# Side-chain choices in a minibinder for a Weissella NlpC/P60 protein

The target is an NlpC/P60 family protein from Weissella. Its binding site combines a largely hydrophobic helical surface with nearby loops and the end of the chain.

Target sequence: MPFKIEPGRVVHFNDFDQADAEILFEPPVADKPVQITASNFARKTTGARIQRTMLQMIMENICERLTVILEEVLDVPYLKDGQSVDKGFDTGGLIQYMFNKVVGVGFPHEVGEQMKSVTQFQVSEALPGDLLVWGSALLPTTAGIYIGGGKYVTVDVFTEKVTIKSISRKWLPDFVGAIR

Starting binder, 73 residues: SQAEFVKILERLLRIIPKSKDYSIEEIEEKLSPDEREVFQGLRPLMSSGPPDSKEAFLKFLKSLLYVFGVPDQ

A model of the two together, with the target as the first chain:
Amino acid sequence: MPFKIEPGRVVHFNDFDQADAEILFEPPVADKPVQITASNFARKTTGARIQRTMLQMIMENICERLTVILEEVLDVPYLKDGQSVDKGFDTGGLIQYMFNKVVGVGFPHEVGEQMKSVTQFQVSEALPGDLLVWGSALLPTTAGIYIGGGKYVTVDVFTEKVTIKSISRKWLPDFVGAIR
Amino acid sequence: SQAEFVKILERLLRIIPKSKDYSIEEIEEKLSPDEREVFQGLRPLMSSGPPDSKEAFLKFLKSLLYVFGVPDQ
């Protein structure tokens, strides 16, 4: 399978994490008067550097796990109430399986209950491994796991199997959730 | 380095349960400067989640160790 999730290229619809890191990491500008002390700049830069490095390490490992798990689950056929590679998946079962394998968290089978198990984020804040849901907790229409690059994995109704799909700019997820 | 980061996560898992009231000051007093910066950097990653609670943070740490391939701690 040639698909690979790139941790150093966490692609969000608006590149939120990269923009924040650049702002906090910018070196001193020589063309301005020295109004900002070196200690204030160093403290600010050091804090941002540490947090960016931690996030990068975390995402590199999540993306490695996602890559391995995607190879296992892609093209596995739909099965109502399915929760395993060898028998098949429905959408809730796929998400349950992937969250357990990627971040070590047990999920209930039902997507609506999964939504209660996570913290909600803005769509612009989505990271690889996050839960995406269209619809509501009472009536989710589709759901999947974000894999970066504007793409997610789900059980597709047309192919009747685990499939990678692109997020439509016209129909963004109503819910993004994560354990963070 | 990732190995050093993992060691710090493991140390946080040993220290935080012993804090009586999840006192940030008490916890930070037991940490080296590098460990303290990691602790301070991790807490904002939960900024949209539940209130700053010992149980929530410990659950997060255990998930992070799992992500780095550290068996059940």
């Amino acid at each position: 399978m040639p698909f690979k999730i790139e941790p150093g290229r966490v692609v969000h619809f608006n590149d939120f994490d990269q923009a924040d890191a650049e702002i906090l990491f910018e070196p001193p500008v020589a063309d301005k008067p020295v109004q900002i002390t070196a200690s204030n700049f160093a403290r600010k830069t050091t804090g941002a550097r540490i947090q960016r490095t931690m996030l990068q390490m975390i995402m590199e490992n999540i993306c490695e796990r996602l890559t391995v798990i995607l190879e296992e689950v892609l093209d596995v056929p739909y099965l109502k109430d399915g929760q395993s590679v060898d028998k098949g998946f429905d959408t809730g079962g796929l998400i349950q399986y992937m969250f357990n394998k990627v971040v070590g968290v047990g999920f209930p089978h039902e997507v609506g209950e999964q939504m209660k198990s996570v913290t909600q984020f803005q769509v612009s804040e989505a990271l690889p491994g996050d839960l995406l849901v269209w619809g509501s907790a009472l009536l989710p229409t589709t759901a999947g796991i974000y894999i970066g690059g504007g793409k997610y994995v789900t059980v597709d109704v047309f192919t009747e199997k685990v499939t990678i799909k692109s997020i439509s700019r016209k129909w963004l997820p109503d819910f993004v959730g994560a354990i963070r | 380095s990732q190995a050093e980061f993992v060691k710090i996560l493991e140390r946080l898992l040993r220290i935080i349960p012993k804090s009586k009231d999840y006192s940030i000051e008490e916890i930070e007093e037991k940490l080296s400067p590098d460990e303290r910066e990691v602790f301070q950097g991790l807490r904002p990653l939960m900024s949209s989640g539940p209130p700053d609670s010992k149980e929530a943070f410990l659950k997060f740490l255990k998930s992070l160790l799992y992500v780095f391939g550290v068996p059940d701690q």

All structures and binding effects described here are predicted by computation, and none is measured in a laboratory.

At the start, binder Phe5, Val38 and Leu42 gather around target Met54. On the binder's fifth helix, Leu64, Val67 and Phe68 cover the area around target Ile58 and Asn61, while Tyr66 lies against target Arg65 and the stretch from Lys101 to Gly104.

## F5M

Does the F5M mutant hold onto the target as well as the starting design?

Prediction: No, it holds on far less well. Binder Phe5, in the first helix, rests against target Met54 and Met57. With methionine there, the binder cannot be placed reliably. A rigid aromatic ring may support those flexible target side chains better than another flexible chain does. Phe5 stays.

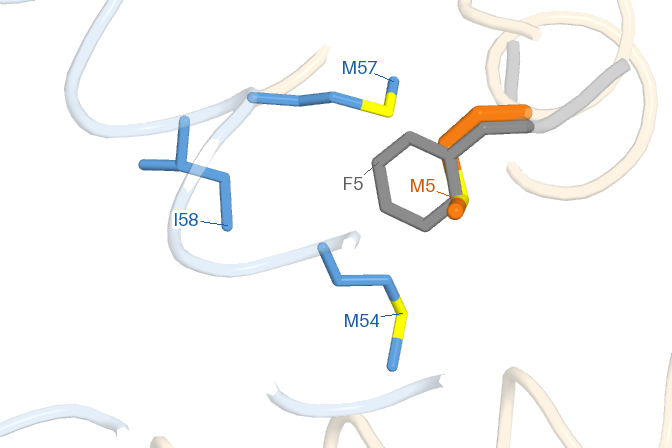
F5M is shown with the old side chain gray, the new one orange, and target Met54, Met57 and Ile58 blue. The close-ups each come from a single predicted structure, whose polar contacts are dashed; a bond that most other predictions lack is treated as absent in the text.

## V38M

How does the V38M mutant bind compared with the best design so far?

Prediction: It binds more weakly. Binder Val38, in the third helix, touches target Met54. Methionine is also hydrophobic but longer, and may fit less easily, although the mutant's position is too uncertain to confirm this. Val38 stays.

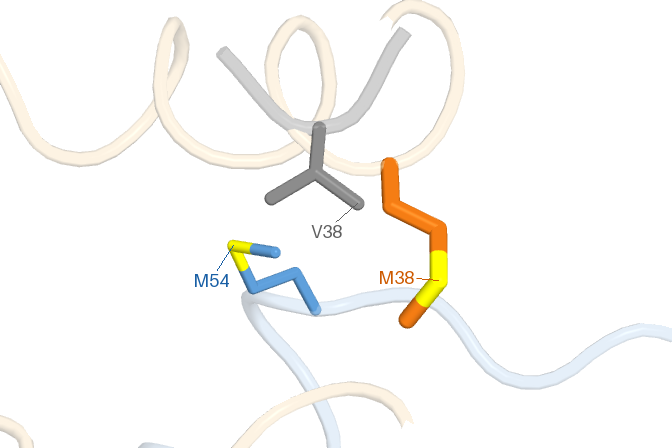
V38M is shown beside target Met54.

## L42Y, S63I and F68T

Does combining L42Y, S63I and F68T improve, impair or maintain binding?

Prediction: It likely impairs binding severely. Binder Leu42 contacts target Met54, binder Ser63 hydrogen-bonds to the backbone of target Val103, and binder Phe68 covers target Met57, Ile58 and Asn61. The substitutions respectively add bulk, remove a hydroxyl and remove a ring. No dependable arrangement emerges, and any of them could be responsible. All are dropped.

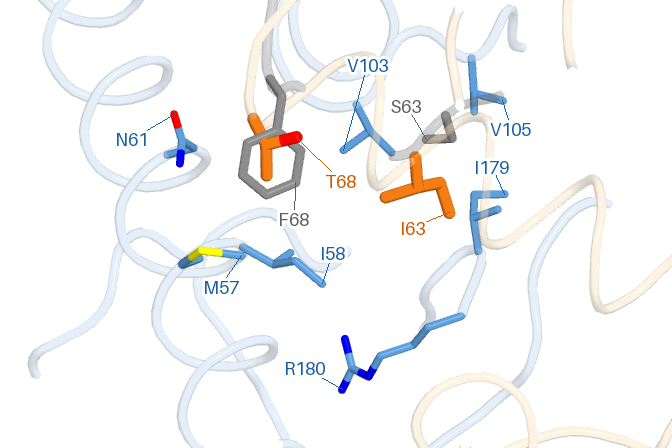
F68T and S63I are shown with target residues including Met57, Ile58, Asn61 and Val103.

## F5M, E37K and F68W

If F5M, E37K and F68W go into the binder, is the complex more or less stable?

Prediction: Much less stable. F5M is already unfavorable alone. E37K reverses a binder charge at the fringe of target Ile50, and F68W enlarges the ring facing target Met57, Ile58 and Asn61. The modelled complex is unreliable, and what these two add to the damage is unknown. The starting design stands.

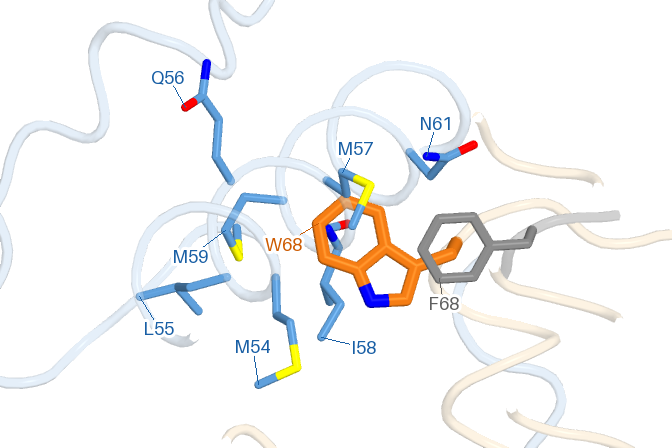
F68W is shown near target Met57, Ile58 and Asn61, with the mutant laid onto the earlier design's pose.

## Q2R

What does Q2R mean for target engagement?

Prediction: Probably weaker engagement. Binder Gln2, in the first helix, hydrogen-bonds to target Asn61. Glutamine's amide can both donate and accept hydrogen bonds, whereas arginine's longer, charged side chain only donates. That may spoil the pairing, though the mutant's contacts remain uncertain. Gln2 stays.

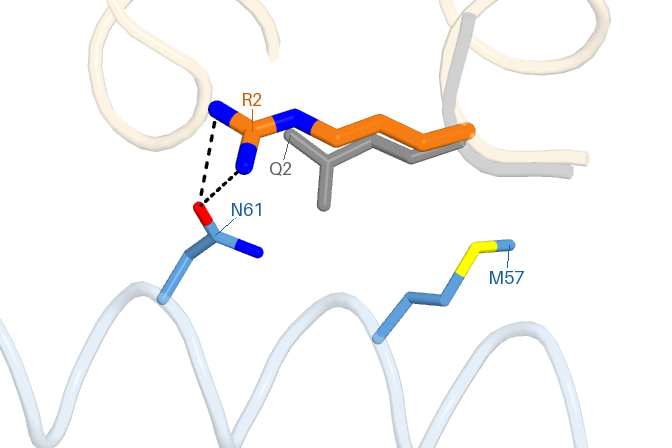
Q2R is shown with target Met57 and Asn61.

## F60Y

How would you describe the impact of F60Y on binding?

Prediction: Positive, most likely. Binder Phe60, in the fifth helix, lies against target Arg180. Tyr60 keeps that contact and also reaches target Ile179. The hydroxyl extends the ring, which plausibly helps it cover the end of the target chain. F60Y is carried forward.

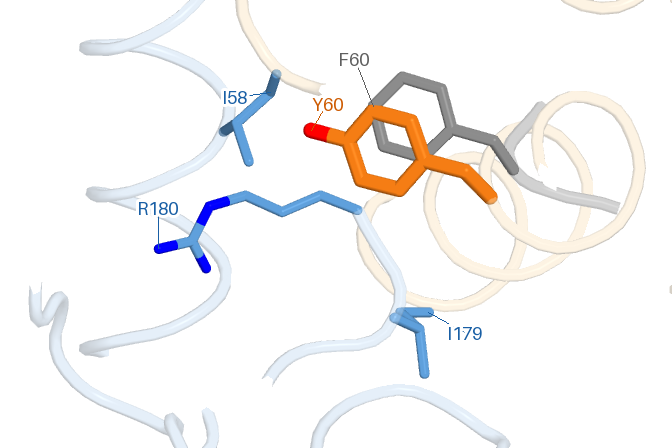
F60Y is shown with target Ile58, Ile179 and Arg180.

## F5M in the Tyr60 binder

With Tyr60 in place, does the F5M mutant hold on as well as the best design so far?

Prediction: No, it holds on less well. Here binder Phe5 touches target Met54, Met57 and Ile58, while Met5 reaches only the methionines. Binder Tyr66 gains a hydrogen bond to target Arg65, but this apparently cannot make up for losing the ring. Phe5 again stays.

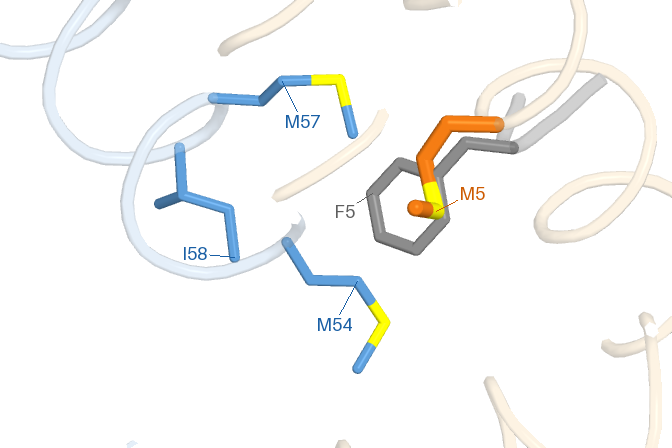
F5M is shown against target Met54, Met57 and Ile58.

## S1Q, E37D and P50S

How does a mutant with S1Q, E37D and P50S bind compared with the best design so far?

Prediction: It binds more tightly. Binder Glu37 only grazes target Ile50, whereas the shorter Asp37 settles against target Ala42 and Ile50. Binder position 1 shifts its faint contact from target Met57 to Ile36. Binder Ser50, replacing a fourth-helix proline with no lasting contact, brushes target Thr119. Binder Tyr66 also gains a hydrogen bond to target Arg65.

Closer packing or a freer backbone could contribute, but no single substitution can be credited. All three are carried forward.

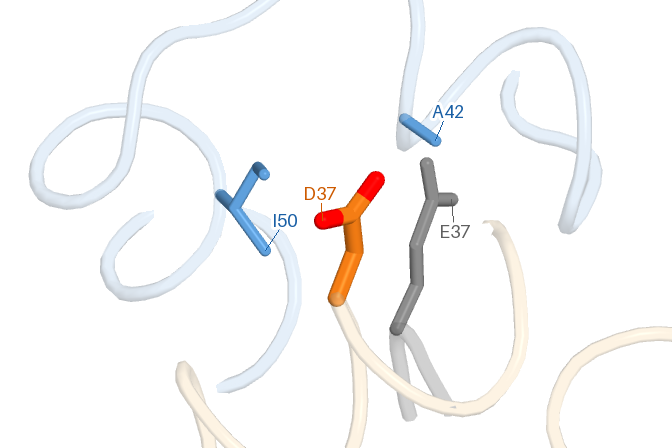
E37D is shown with target Ala42 and Ile50.

## V67L

Does V67L improve, impair or maintain binding?

Prediction: It likely impairs binding greatly. Binder Val67 fits against target Asn61, Ile62 and Val103. Leu67 keeps the backbone hydrogen bond to target Arg65 but trades Val103 for Ile58. Nearby, binder Ser63 loses its bond to the target Val103 backbone, and binder Tyr66 loses its packing and side-chain hydrogen bond with target Arg65. Leucine's extra length and different branching seem to disturb how the fifth helix sits. Val67 stays.

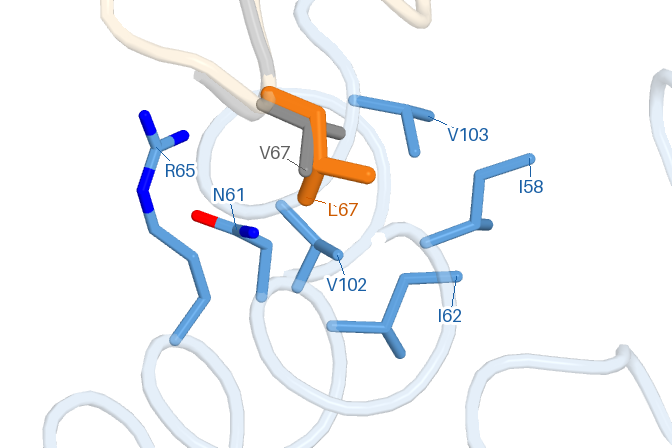
V67L is shown among target Ile58, Asn61, Ile62, Arg65, Val102 and Val103.

## A56R

If A56R goes into the binder, is the complex more or less stable?

Prediction: About equally stable. Binder Ala56, in the fifth helix, has no persistent target contact. Arg56 lies against target Thr119 and hydrogen-bonds to it and to the target Arg180 backbone, while binder Ser48 gains a bond to target Glu125. The cost of immobilizing arginine and stripping away its water may cancel these gains. A56R is not kept.

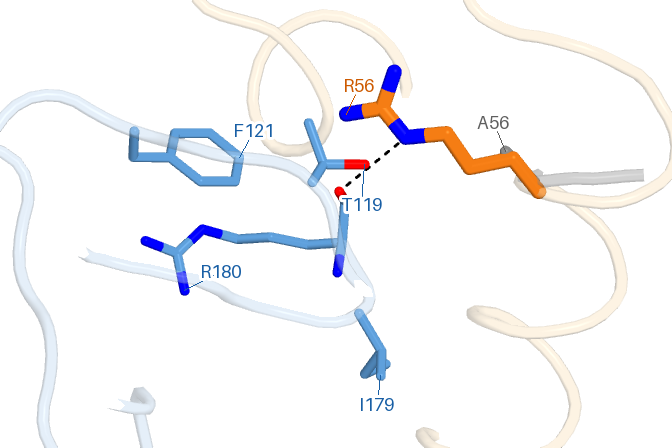
A56R is shown with target Thr119, Phe121, Ile179 and Arg180.

## G41L, L45A and L64G

What do G41L, L45A and L64G together mean for target engagement?

Prediction: Probably far weaker engagement. Binder Gly41 skims target Gln51 and Met54, so leucine may crowd them. L45A trims the side chain covering target Gln51 and Leu55. L64G removes the one meeting target Ile58 and may loosen the fifth helix. The mutant has no trustworthy placement, and these effects cannot be separated. None is kept.

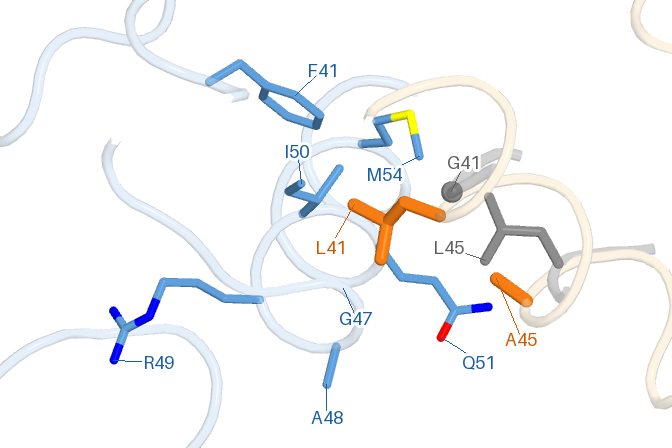
G41L and L45A are shown near target Ile50, Gln51 and Met54, with the mutant laid onto the earlier design's pose.

## E4D, F5Y and K59R

How would you describe the combined impact of E4D, F5Y and K59R on binding?

Prediction: Negligible, most likely. Shortening binder Glu4 loses its contact with target Thr37. Binder Tyr5 keeps a ring against target Met54 and Met57 and adds Thr53. Where binder Lys59 makes only glancing contacts, Arg59 rests on target Ile179 and hydrogen-bonds to the target Ser117 backbone. Binder Asp37 also reaches target Thr46. Gains and losses may balance, or each may be small. The set is not kept.

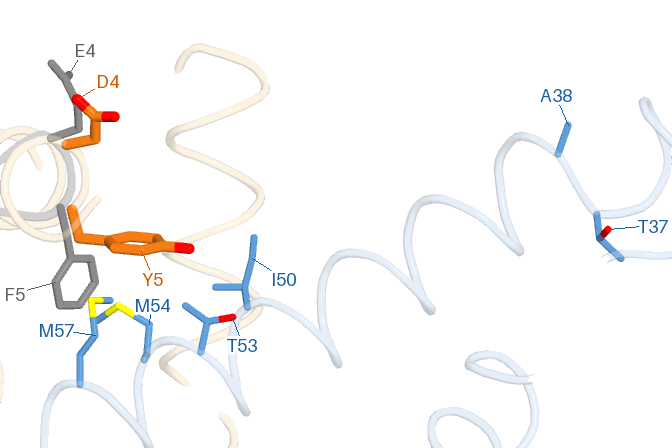
F5Y and E4D are shown with target residues including Thr37, Thr53, Met54 and Met57.

## D37L

Does the D37L mutant hold onto the target as well as the best design so far?

Prediction: Yes, about as well. Binder Asp37 meets target Ala42 and Ile50, while Leu37 meets only Ile50. A better hydrophobic match may offset the narrower contact, and a negative charge appears unnecessary here. Asp37 stays.

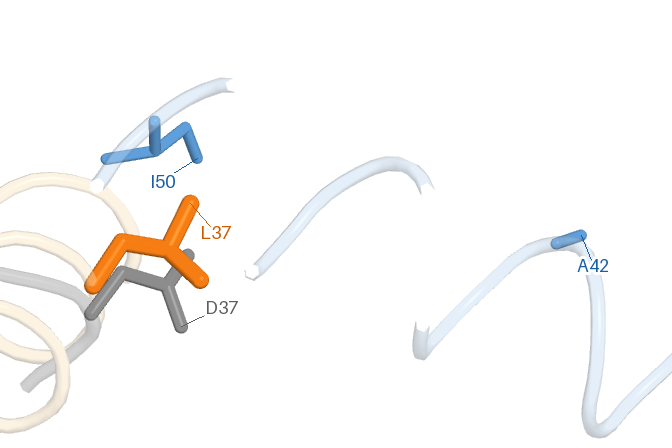
D37L is shown with target Ala42 and Ile50.

## P44G

How does the P44G mutant bind compared with the best design so far?

Prediction: It binds more tightly. Binder Pro44, in the third helix, hardly reaches target Gln51, whereas Gly44 hydrogen-bonds to it through the binder backbone. Removing proline's ring frees the backbone and restores its amide hydrogen, either of which could permit the bond. P44G is carried forward.

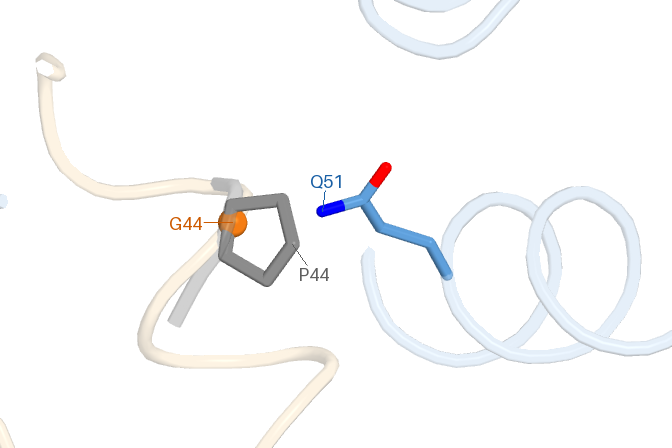
P44G is shown beside target Gln51.

## P51A

Does P51A improve, impair or maintain binding?

Prediction: It likely improves binding. Neither proline nor alanine at binder position 51, in the fourth helix, keeps contact with the target, so the effect seems indirect. Binder Ser47 gains a backbone-to-backbone hydrogen bond with target Arg180, and binder Lys59 now meets target Val105, although binder Val38 leaves target Met54. Alanine may let the neighboring binder loop settle differently. P51A is carried forward.

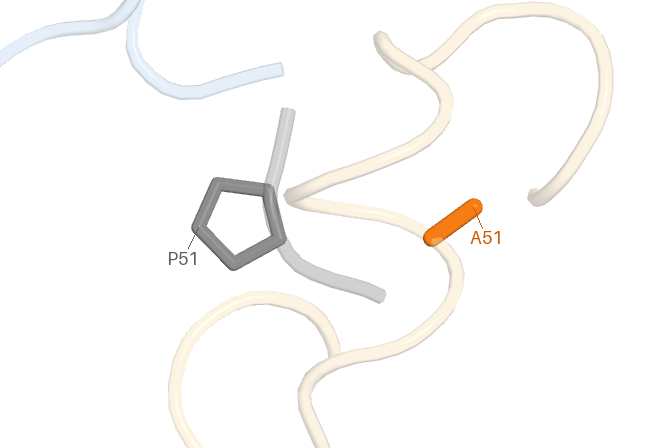
P51A is shown with the old binder laid onto the new pose and no target residue close enough to draw.

## The resulting design

The best design overall carries S1Q, E37D, P44G, P50S, P51A and F60Y. It is predicted to bind far better than the start, with a confidently modelled interface.

Final sequence: QQAEFVKILERLLRIIPKSKDYSIEEIEEKLSPDERDVFQGLRGLMSSGSADSKEAFLKYLKSLLYVFGVPDQ

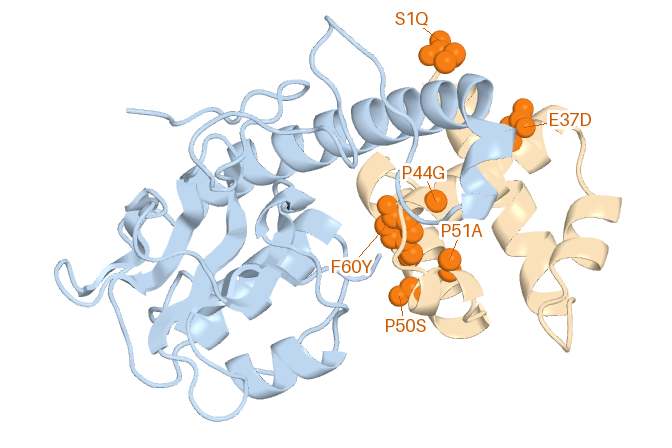
The whole final complex is shown with the target pale blue, the binder pale orange, and side chains that differ from the start as orange spheres.

## What this target wants from a binder

The predictions favor closely fitted hydrophobic cover over target Met54, Leu55, Met57, Ile58 and Ile62. On the binder, that means an aromatic ring at position 5 and compact valine at 67. Binder Leu42, Leu45, Leu64 and Phe68 complete the patch, though they are only altered in combinations.

Around it, the favored binder has Gln2 bonding to target Asn61, Tyr60 covering target Ile179 and Arg180, and Ser63 and Tyr66 bonding to the target backbone between Asn100 and Val103. Glycine at binder position 44 and alanine at 51 are preferred to proline, while position 37 accepts aspartate or leucine.

The predictions argue against methionine at binder positions 5 or 38, arginine at 2 and leucine at 67, and suggest caution in resizing several packed side chains at once. Extra hydrogen bonds from a long side chain at the rim, as with binder Arg56, need not strengthen predicted binding.